The starting design was a 75-residue, three-helix minibinder set against a largely helical face of the AAA-associated domain-containing protein from Nocardia terpenica. All structures and binding outcomes here are predictions, with no experimental affinity data behind them.

Target sequence: PTTSTTAKQIFARAAQSNSPLISAITQTLTTTPHHQIPTAFFLNLLRRNLTDTTAQQQLRIAIDWGRYGELFDYDADDQLLIRGSVEG

Starting binder sequence: NSEEFEEYYEKLQELIEEKGDDWDEEFEKVLQEEMKENGIDSVEDLSPEDLDEIMGKAFLKFIPKVLAEVDEALN

Structure prediction before any mutation:
């Protein structure tokens, strides 16, 4: 129960429970017909009320946590968030 | 597959250009409601954790409407 996989599972549960932003990304990916969405979609909404720098930092934090927890993936070349293969 | 994703994404981008001001106003209303419910006057001084909370909750309320409009426009 203390393997790196178990640590990721514990982290993923905590991230989903404590990050509505990660939850919003995950729910959006489940809802879209191809289970993908451009990062610009979220970034543009964040920038309405935050500076560009703060918006980018906030989104990056959520993406890094979501990727570490294997909740979703990020395609940097196409700037897409992609539903995780295991649970989506 | 690839063709369907590009069509969905292009429609989303078209709607953002066409309705973006209206969507921005509606998102702002949702965000202000969340801030009021949480006793928050401004997002400028919030910690990253509080920003995640407020913006994420606003997204959870607002984004399903946007995605429904994209889906409707494609049908």

Binder helix 3 made most of the contacts. Its Phe59 and Ile63 lay on a nonpolar patch around target Phe42 and Leu45, and its Asp52 hydrogen-bonded to target Ser19 and the Leu21 backbone. Helix 1 ran past target His34, Pro38 and Phe41, while helix 2 met target Arg48 and Asn49. Each trial made replacements in the best design so far, called the parent.

Trial 1 combined F5L, D52E and L60F, and predicted affinity was far lower. Binder Phe5 in helix 1 had rested on target His34, Gln36 and Leu80, and Leu60 in helix 3 on target Pro20, Ser23, Ala24 and Gln27. The variant could not be placed reliably. Glutamate keeps the charge of Asp52 but may overreach its hydrogen-bond partners, although the other size changes could also be responsible.

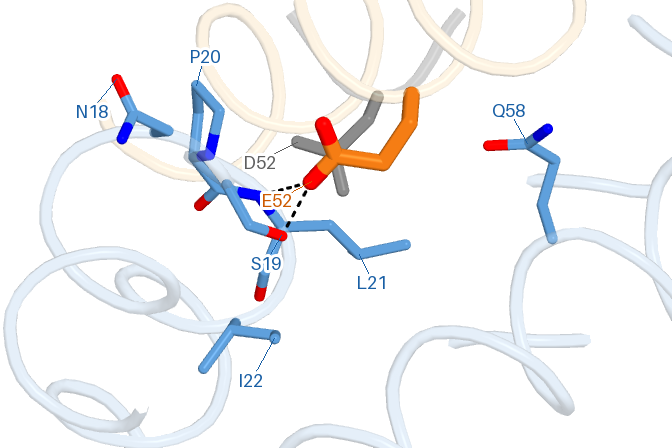
D52E near target Ser19 and Leu21, with the old side chain gray, the new one orange and target residues blue. Only one of the repeated predictions is pictured each time, with dashes for its possible hydrogen bonds; the text follows the consensus of the predictions, so the two can differ.

Trial 2 tested D52N alone, which was predicted to be severely damaging. No dependable binding mode remained. Asparagine is about the size of aspartate but trades a charged oxygen for an amide nitrogen. The bonds to target Ser19 and the Leu21 backbone, at the start of a helix, therefore probably relied on a carboxylate as acceptor.

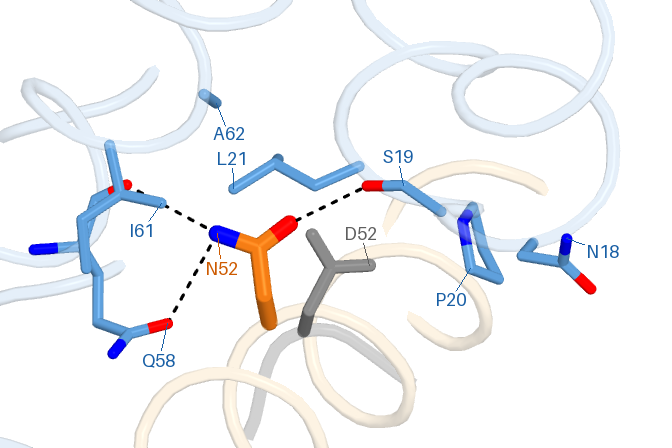
D52N with target Ser19, Pro20 and Leu21.

With D24A, K57M and F59N, trial 3 was expected to be a much weaker binder. Alanine could not keep the salt bridge from binder Asp24 in helix 2 to target Arg48, and methionine replaced a lysine lying on target Pro20. Small, polar asparagine seems ill suited to the site of Phe59, among target Leu21, Ala24, Phe42, Leu45 and Leu46. The complex was too uncertain to separate these effects.

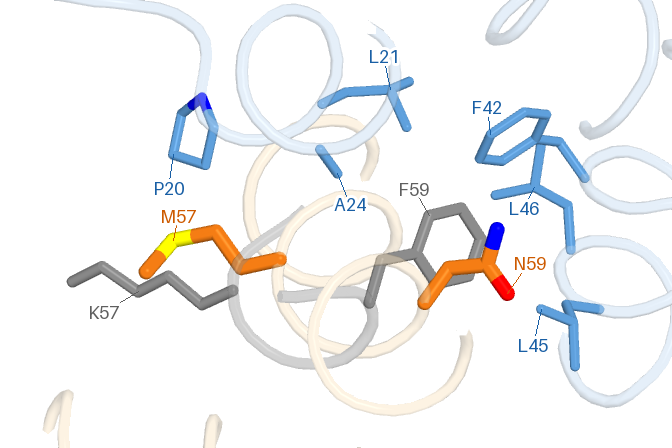
F59N and K57M overlaid on the parent's pose, near target Pro20, Leu21, Phe42 and Leu45.

Trial 4 brought D24W, L51M and L60I and was far less likely to bind, by the model. The charge facing target Arg48 was again removed. In helix 3, binder Leu51 had touched target Leu50 and Gln58, and Leu60 had lain along the helix bearing target Ala24. Both replacements stayed hydrophobic but changed shape, and no credible placement emerged to show which change mattered.

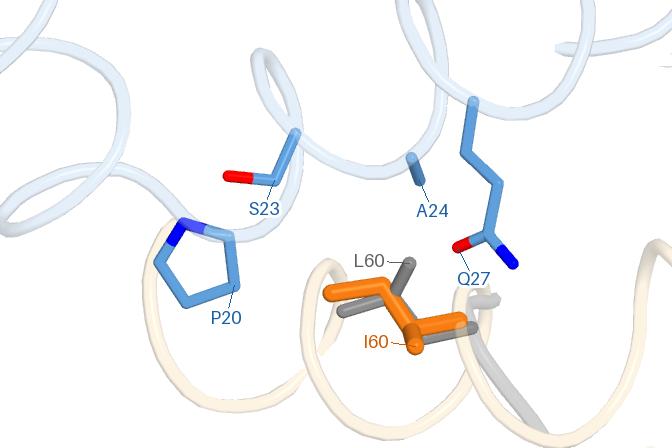
L60I beside target Pro20, Ser23, Ala24 and Gln27.

In trial 5, W23Q in helix 2 was predicted to be advantageous. The tryptophan had made no lasting contact with the target, and glutamine only grazed target Arg48. Elsewhere, binder Ile16 gained packing on target Phe41 and a backbone hydrogen bond to Arg48, while binder Val66 left Phe41. Removing the bulky ring may have let helix 1 settle closer. This variant became the parent.

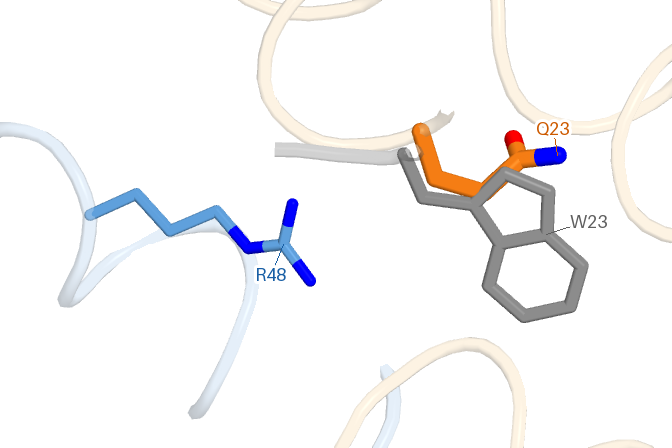
W23Q near target Arg48.

Trial 6 introduced Y8Q, E17Q and F62Y, and predicted affinity fell sharply. Binder Tyr8 in helix 1 had covered target Thr32 and Pro33, loop residue Glu17 had skimmed target Ala40 and Asn44, and Phe62 in helix 3 had met target Leu45. The new arrangement was unresolved. Losing a ring against proline, or bringing a hydroxyl up to leucine, could each be costly.

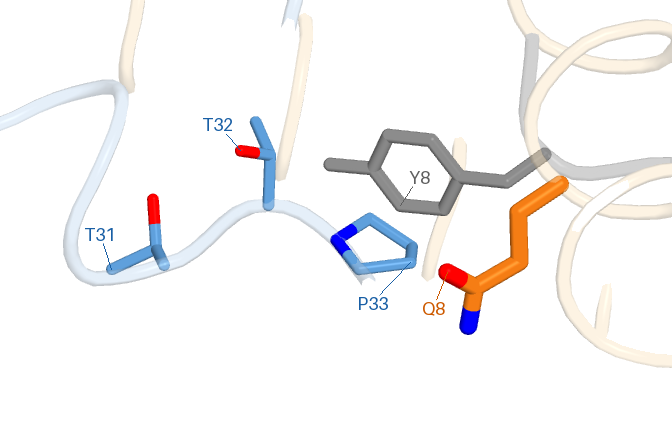
Y8Q overlaid on the parent's pose, beside target Thr31, Thr32 and Pro33.

P48E, L51V and K57E, all in helix 3, were predicted to be highly damaging in trial 7. The parent had a backbone hydrogen bond from Pro48 to target Gln58, with Leu51 against target Leu50 and Gln58, and Lys57 against target Pro20. None of these positions kept a stable contact, and backbone bonds from binder Asn1 and Ile16 also disappeared. Shorter reach at 51 or added negative charge on an already acidic binder may have contributed.

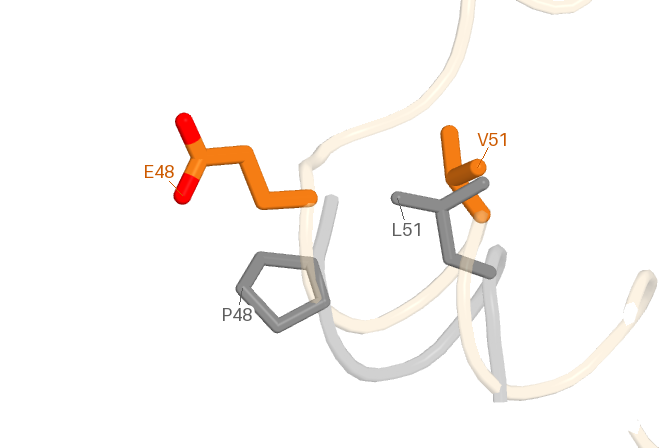
L51V and P48E, with the parent overlaid on the new pose and no target residue near enough to draw.

Trial 8 carried L12F, L15I and F27L and was expected to be a weaker binder. In helix 1, Phe12 touched target Ile37 and Phe41 as leucine had, and position 15 stayed off the interface. Leu27 in helix 2 kept target Leu45 and added Arg48. However, binder Tyr8 lost target Thr32, Phe59 lost target Ala24, and Ile16 lost its bond to Arg48, suggesting that repacking had slightly unseated the binder.

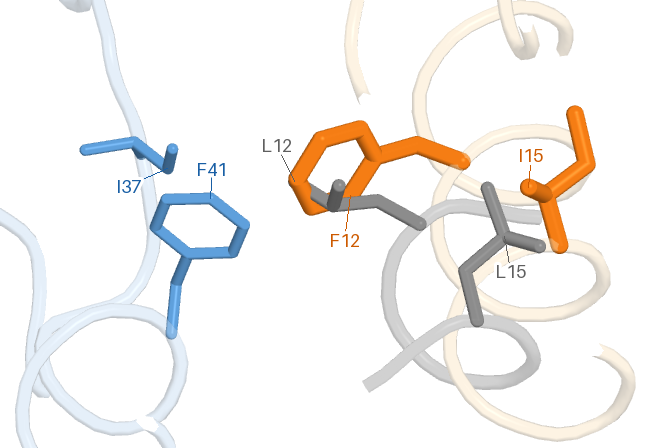
L12F and L15I with target Ile37 and Phe41.

Trial 9 made F5Y, Y9I and Q13M in helix 1, and predicted affinity was higher. Tyr5 kept the parent's contacts with target Pro33, His34 and Gln36, and Ile9 still met target Pro38. Gln13 had lacked a steady partner, whereas methionine reached target Ala40 and Phe41. That added nonpolar packing is a plausible reason, though it was not tested alone. Binder Tyr8 lost target Thr32 and Asp24 lost packing on target Arg48. All three replacements were carried forward.

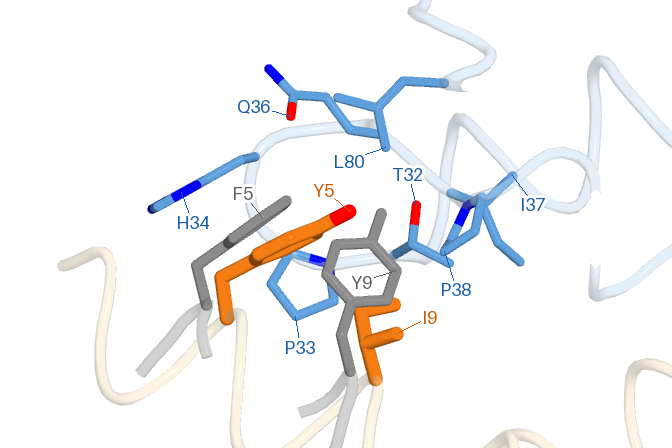
F5Y and Y9I along target Pro33, His34, Gln36 and Pro38.

By the model, I9V, F59W and L60M made trial 10 much less likely to bind. Valine shortened the side chain on target Pro38, tryptophan enlarged the ring among target Leu21, Phe42 and Leu46, and methionine replaced the branched leucine on target Ala24. Crowding at 59 is a reasonable guess, but the model found no trustworthy complex.

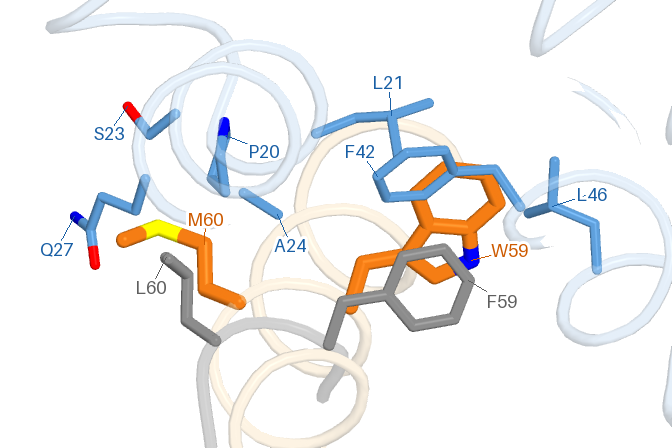
F59W and L60M overlaid on the parent's pose, near target Leu21, Ala24, Phe42 and Leu46.

The single replacement I63K, in trial 11, gave a far lower predicted affinity. Binder Ile63 had nestled among target Thr28, Phe41, Phe42 and Leu45, and with lysine there was no convincing fit. This mostly nonpolar site probably offers nothing to offset the cost of burying a charge.

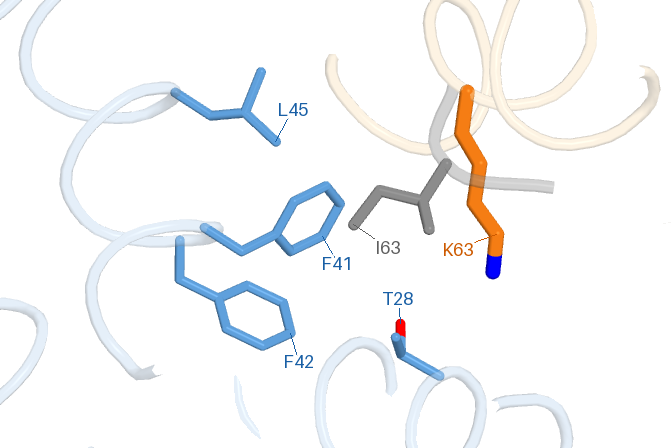
I63K overlaid on the parent's pose, among target Thr28, Phe41, Phe42 and Leu45.

Trial 12 joined I9Y, E17Y and D52R and was expected to be a much weaker binder. Tyr9 stayed on target Pro38 and Tyr17 only brushed target Asn44. Arg52 lay against target Gln58 and Ile61, giving up the hydrogen bonds to Ser19 and Leu21, consistent with a need for an acceptor there. Binder Val43 also left target Leu50. New packing of binder Asp24 on target Arg48 and Glu53 on target Pro20 did not compensate.

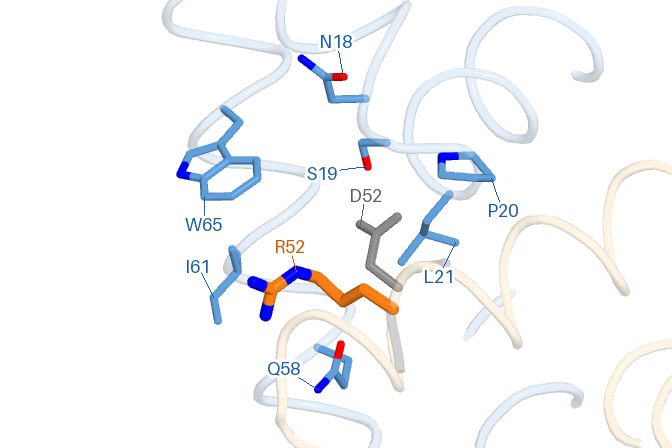
D52R with target Ser19, Leu21, Gln58 and Ile61.

For E28L, P48A and K57L in trial 13, the prediction was damaging. Ala48 preserved the backbone bond to target Gln58, and Leu57 still lay on target Pro20. The clearest loss was in helix 2, where Glu28 had hydrogen-bonded to target Asn49 and leucine could only graze it. That may explain the decline, although losing proline could also have loosened the start of helix 3.

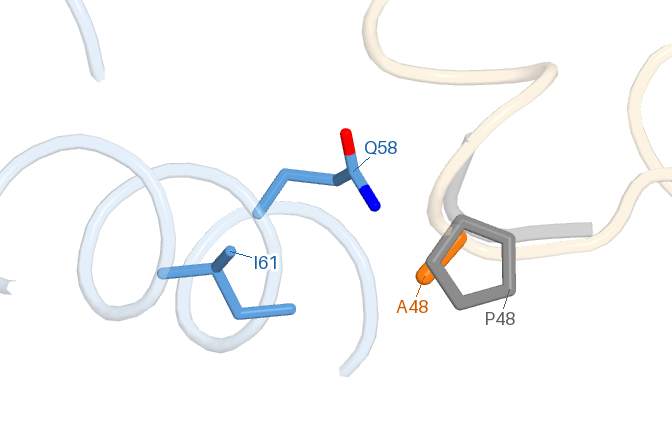
P48A beside target Gln58 and Ile61.

Trial 14, with N1D, L12V and L51Y, was far less likely to bind, by the model. The backbone of binder Asn1 had bonded to target His34, and Leu12 had touched target Ile37 and Phe41. Tyrosine may be too large for the place of Leu51 beside target Leu50 and Gln58, but without a reliable structure the cause stayed open.

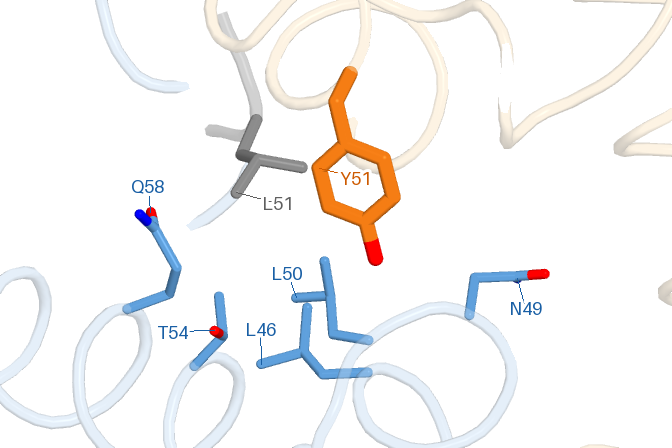
L51Y near target Leu50, Thr54 and Gln58.

Predicted affinity dropped steeply in trial 15, which combined S2Y, I16Q and F59D. Binder Ser2 had only skimmed target His34, but Ile16 had covered target Phe41 and Leu45, and Phe59 the adjoining nonpolar patch. The variant had no well-defined placement. A polar amide and a carboxylate would both be poor partners for these hydrophobic surfaces.

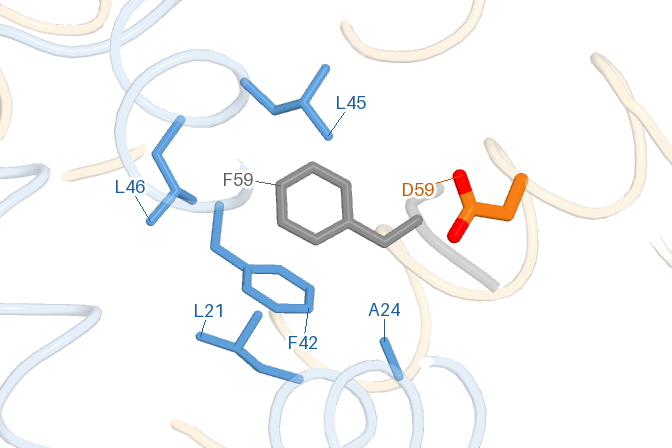
F59D overlaid on the parent's pose, among target Leu21, Phe42, Leu45 and Leu46.

Trial 16 made N1S, L12A and E53K and was expected to be a stronger binder. Ser1 lost the backbone bond to target His34, and Lys53, like glutamate before it, just brushed target Pro20. Ala12 kept target Phe41 but released Ile37, which binder Ile9 picked up, and Tyr8 regained target Thr32. The smaller residue may have let helix 1 sit closer, though the charge reversal could also have helped. This variant became the parent.

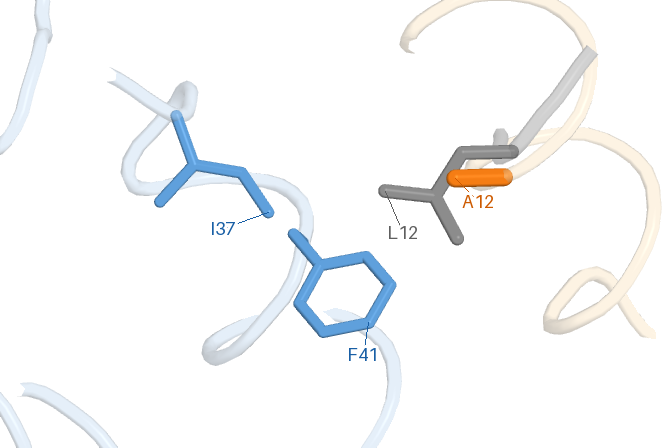
L12A facing target Ile37 and Phe41.

In trial 17, K53E, M55L and F59Y in helix 3 were predicted to be strongly damaging. The binder shifted, with position 53 leaving target Pro20 and position 55 leaving target Leu46. Tyr59 abandoned target Leu21, Ala24 and Phe42, hydrogen-bonded to the Leu45 backbone and lay against Leu46, Asn49 and Leu50. Its hydroxyl may not have suited the original site. Binder Tyr5 moved from target Pro33, His34 and Gln36 to Pro38, while Glu4 took up Pro33 and His34.

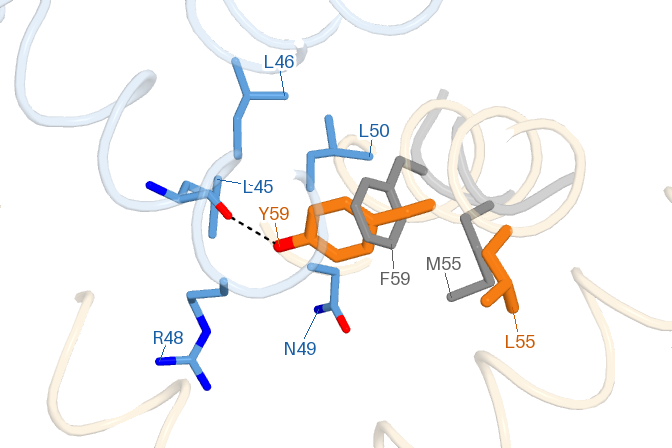
F59Y and M55L near target Leu45, Leu46, Asn49 and Leu50, with the parent overlaid on the new pose.

The best design came from trial 16 and carried N1S, F5Y, Y9I, L12A, Q13M, W23Q and E53K. Its interface was modelled with confidence, and its predicted affinity was far higher than that of the starting design.

Final binder sequence: SSEEYEEYIEKAMELIEEKGDDQDEEFEKVLQEEMKENGIDSVEDLSPEDLDKIMGKAFLKFIPKVLAEVDEALN

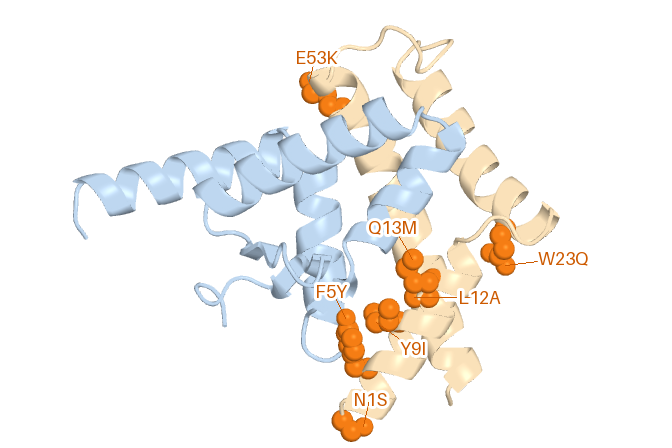
The final complex, with the target pale blue, the binder pale orange and side chains that differ from the start as orange spheres.

For this target, the predictions favored keeping the face of binder helix 3 intact. Single replacements gave the firmest evidence, supporting aspartate at 52 for target Ser19 and the Leu21 backbone, and an uncharged, hydrophobic residue such as isoleucine at 63 for target Phe41, Phe42 and Leu45. Phe59, Leu51 and Leu60 also looked worth keeping, since every variant that changed them fared much worse, though always alongside other replacements.

In helix 1, the favored pattern was aromatic rings at 5 and 8 near target Pro33, isoleucine at 9 on Ile37 and Pro38, and a small Ala12 with nonpolar Met13 and Ile16 around Phe41. In helix 2, it was glutamine rather than tryptophan at 23, with acidic Asp24 and Glu28 facing target Arg48 and Asn49. The predictions argued against burying polar or charged groups in the central nonpolar patch, enlarging the ring at 59, or giving up the short carboxylate at 52.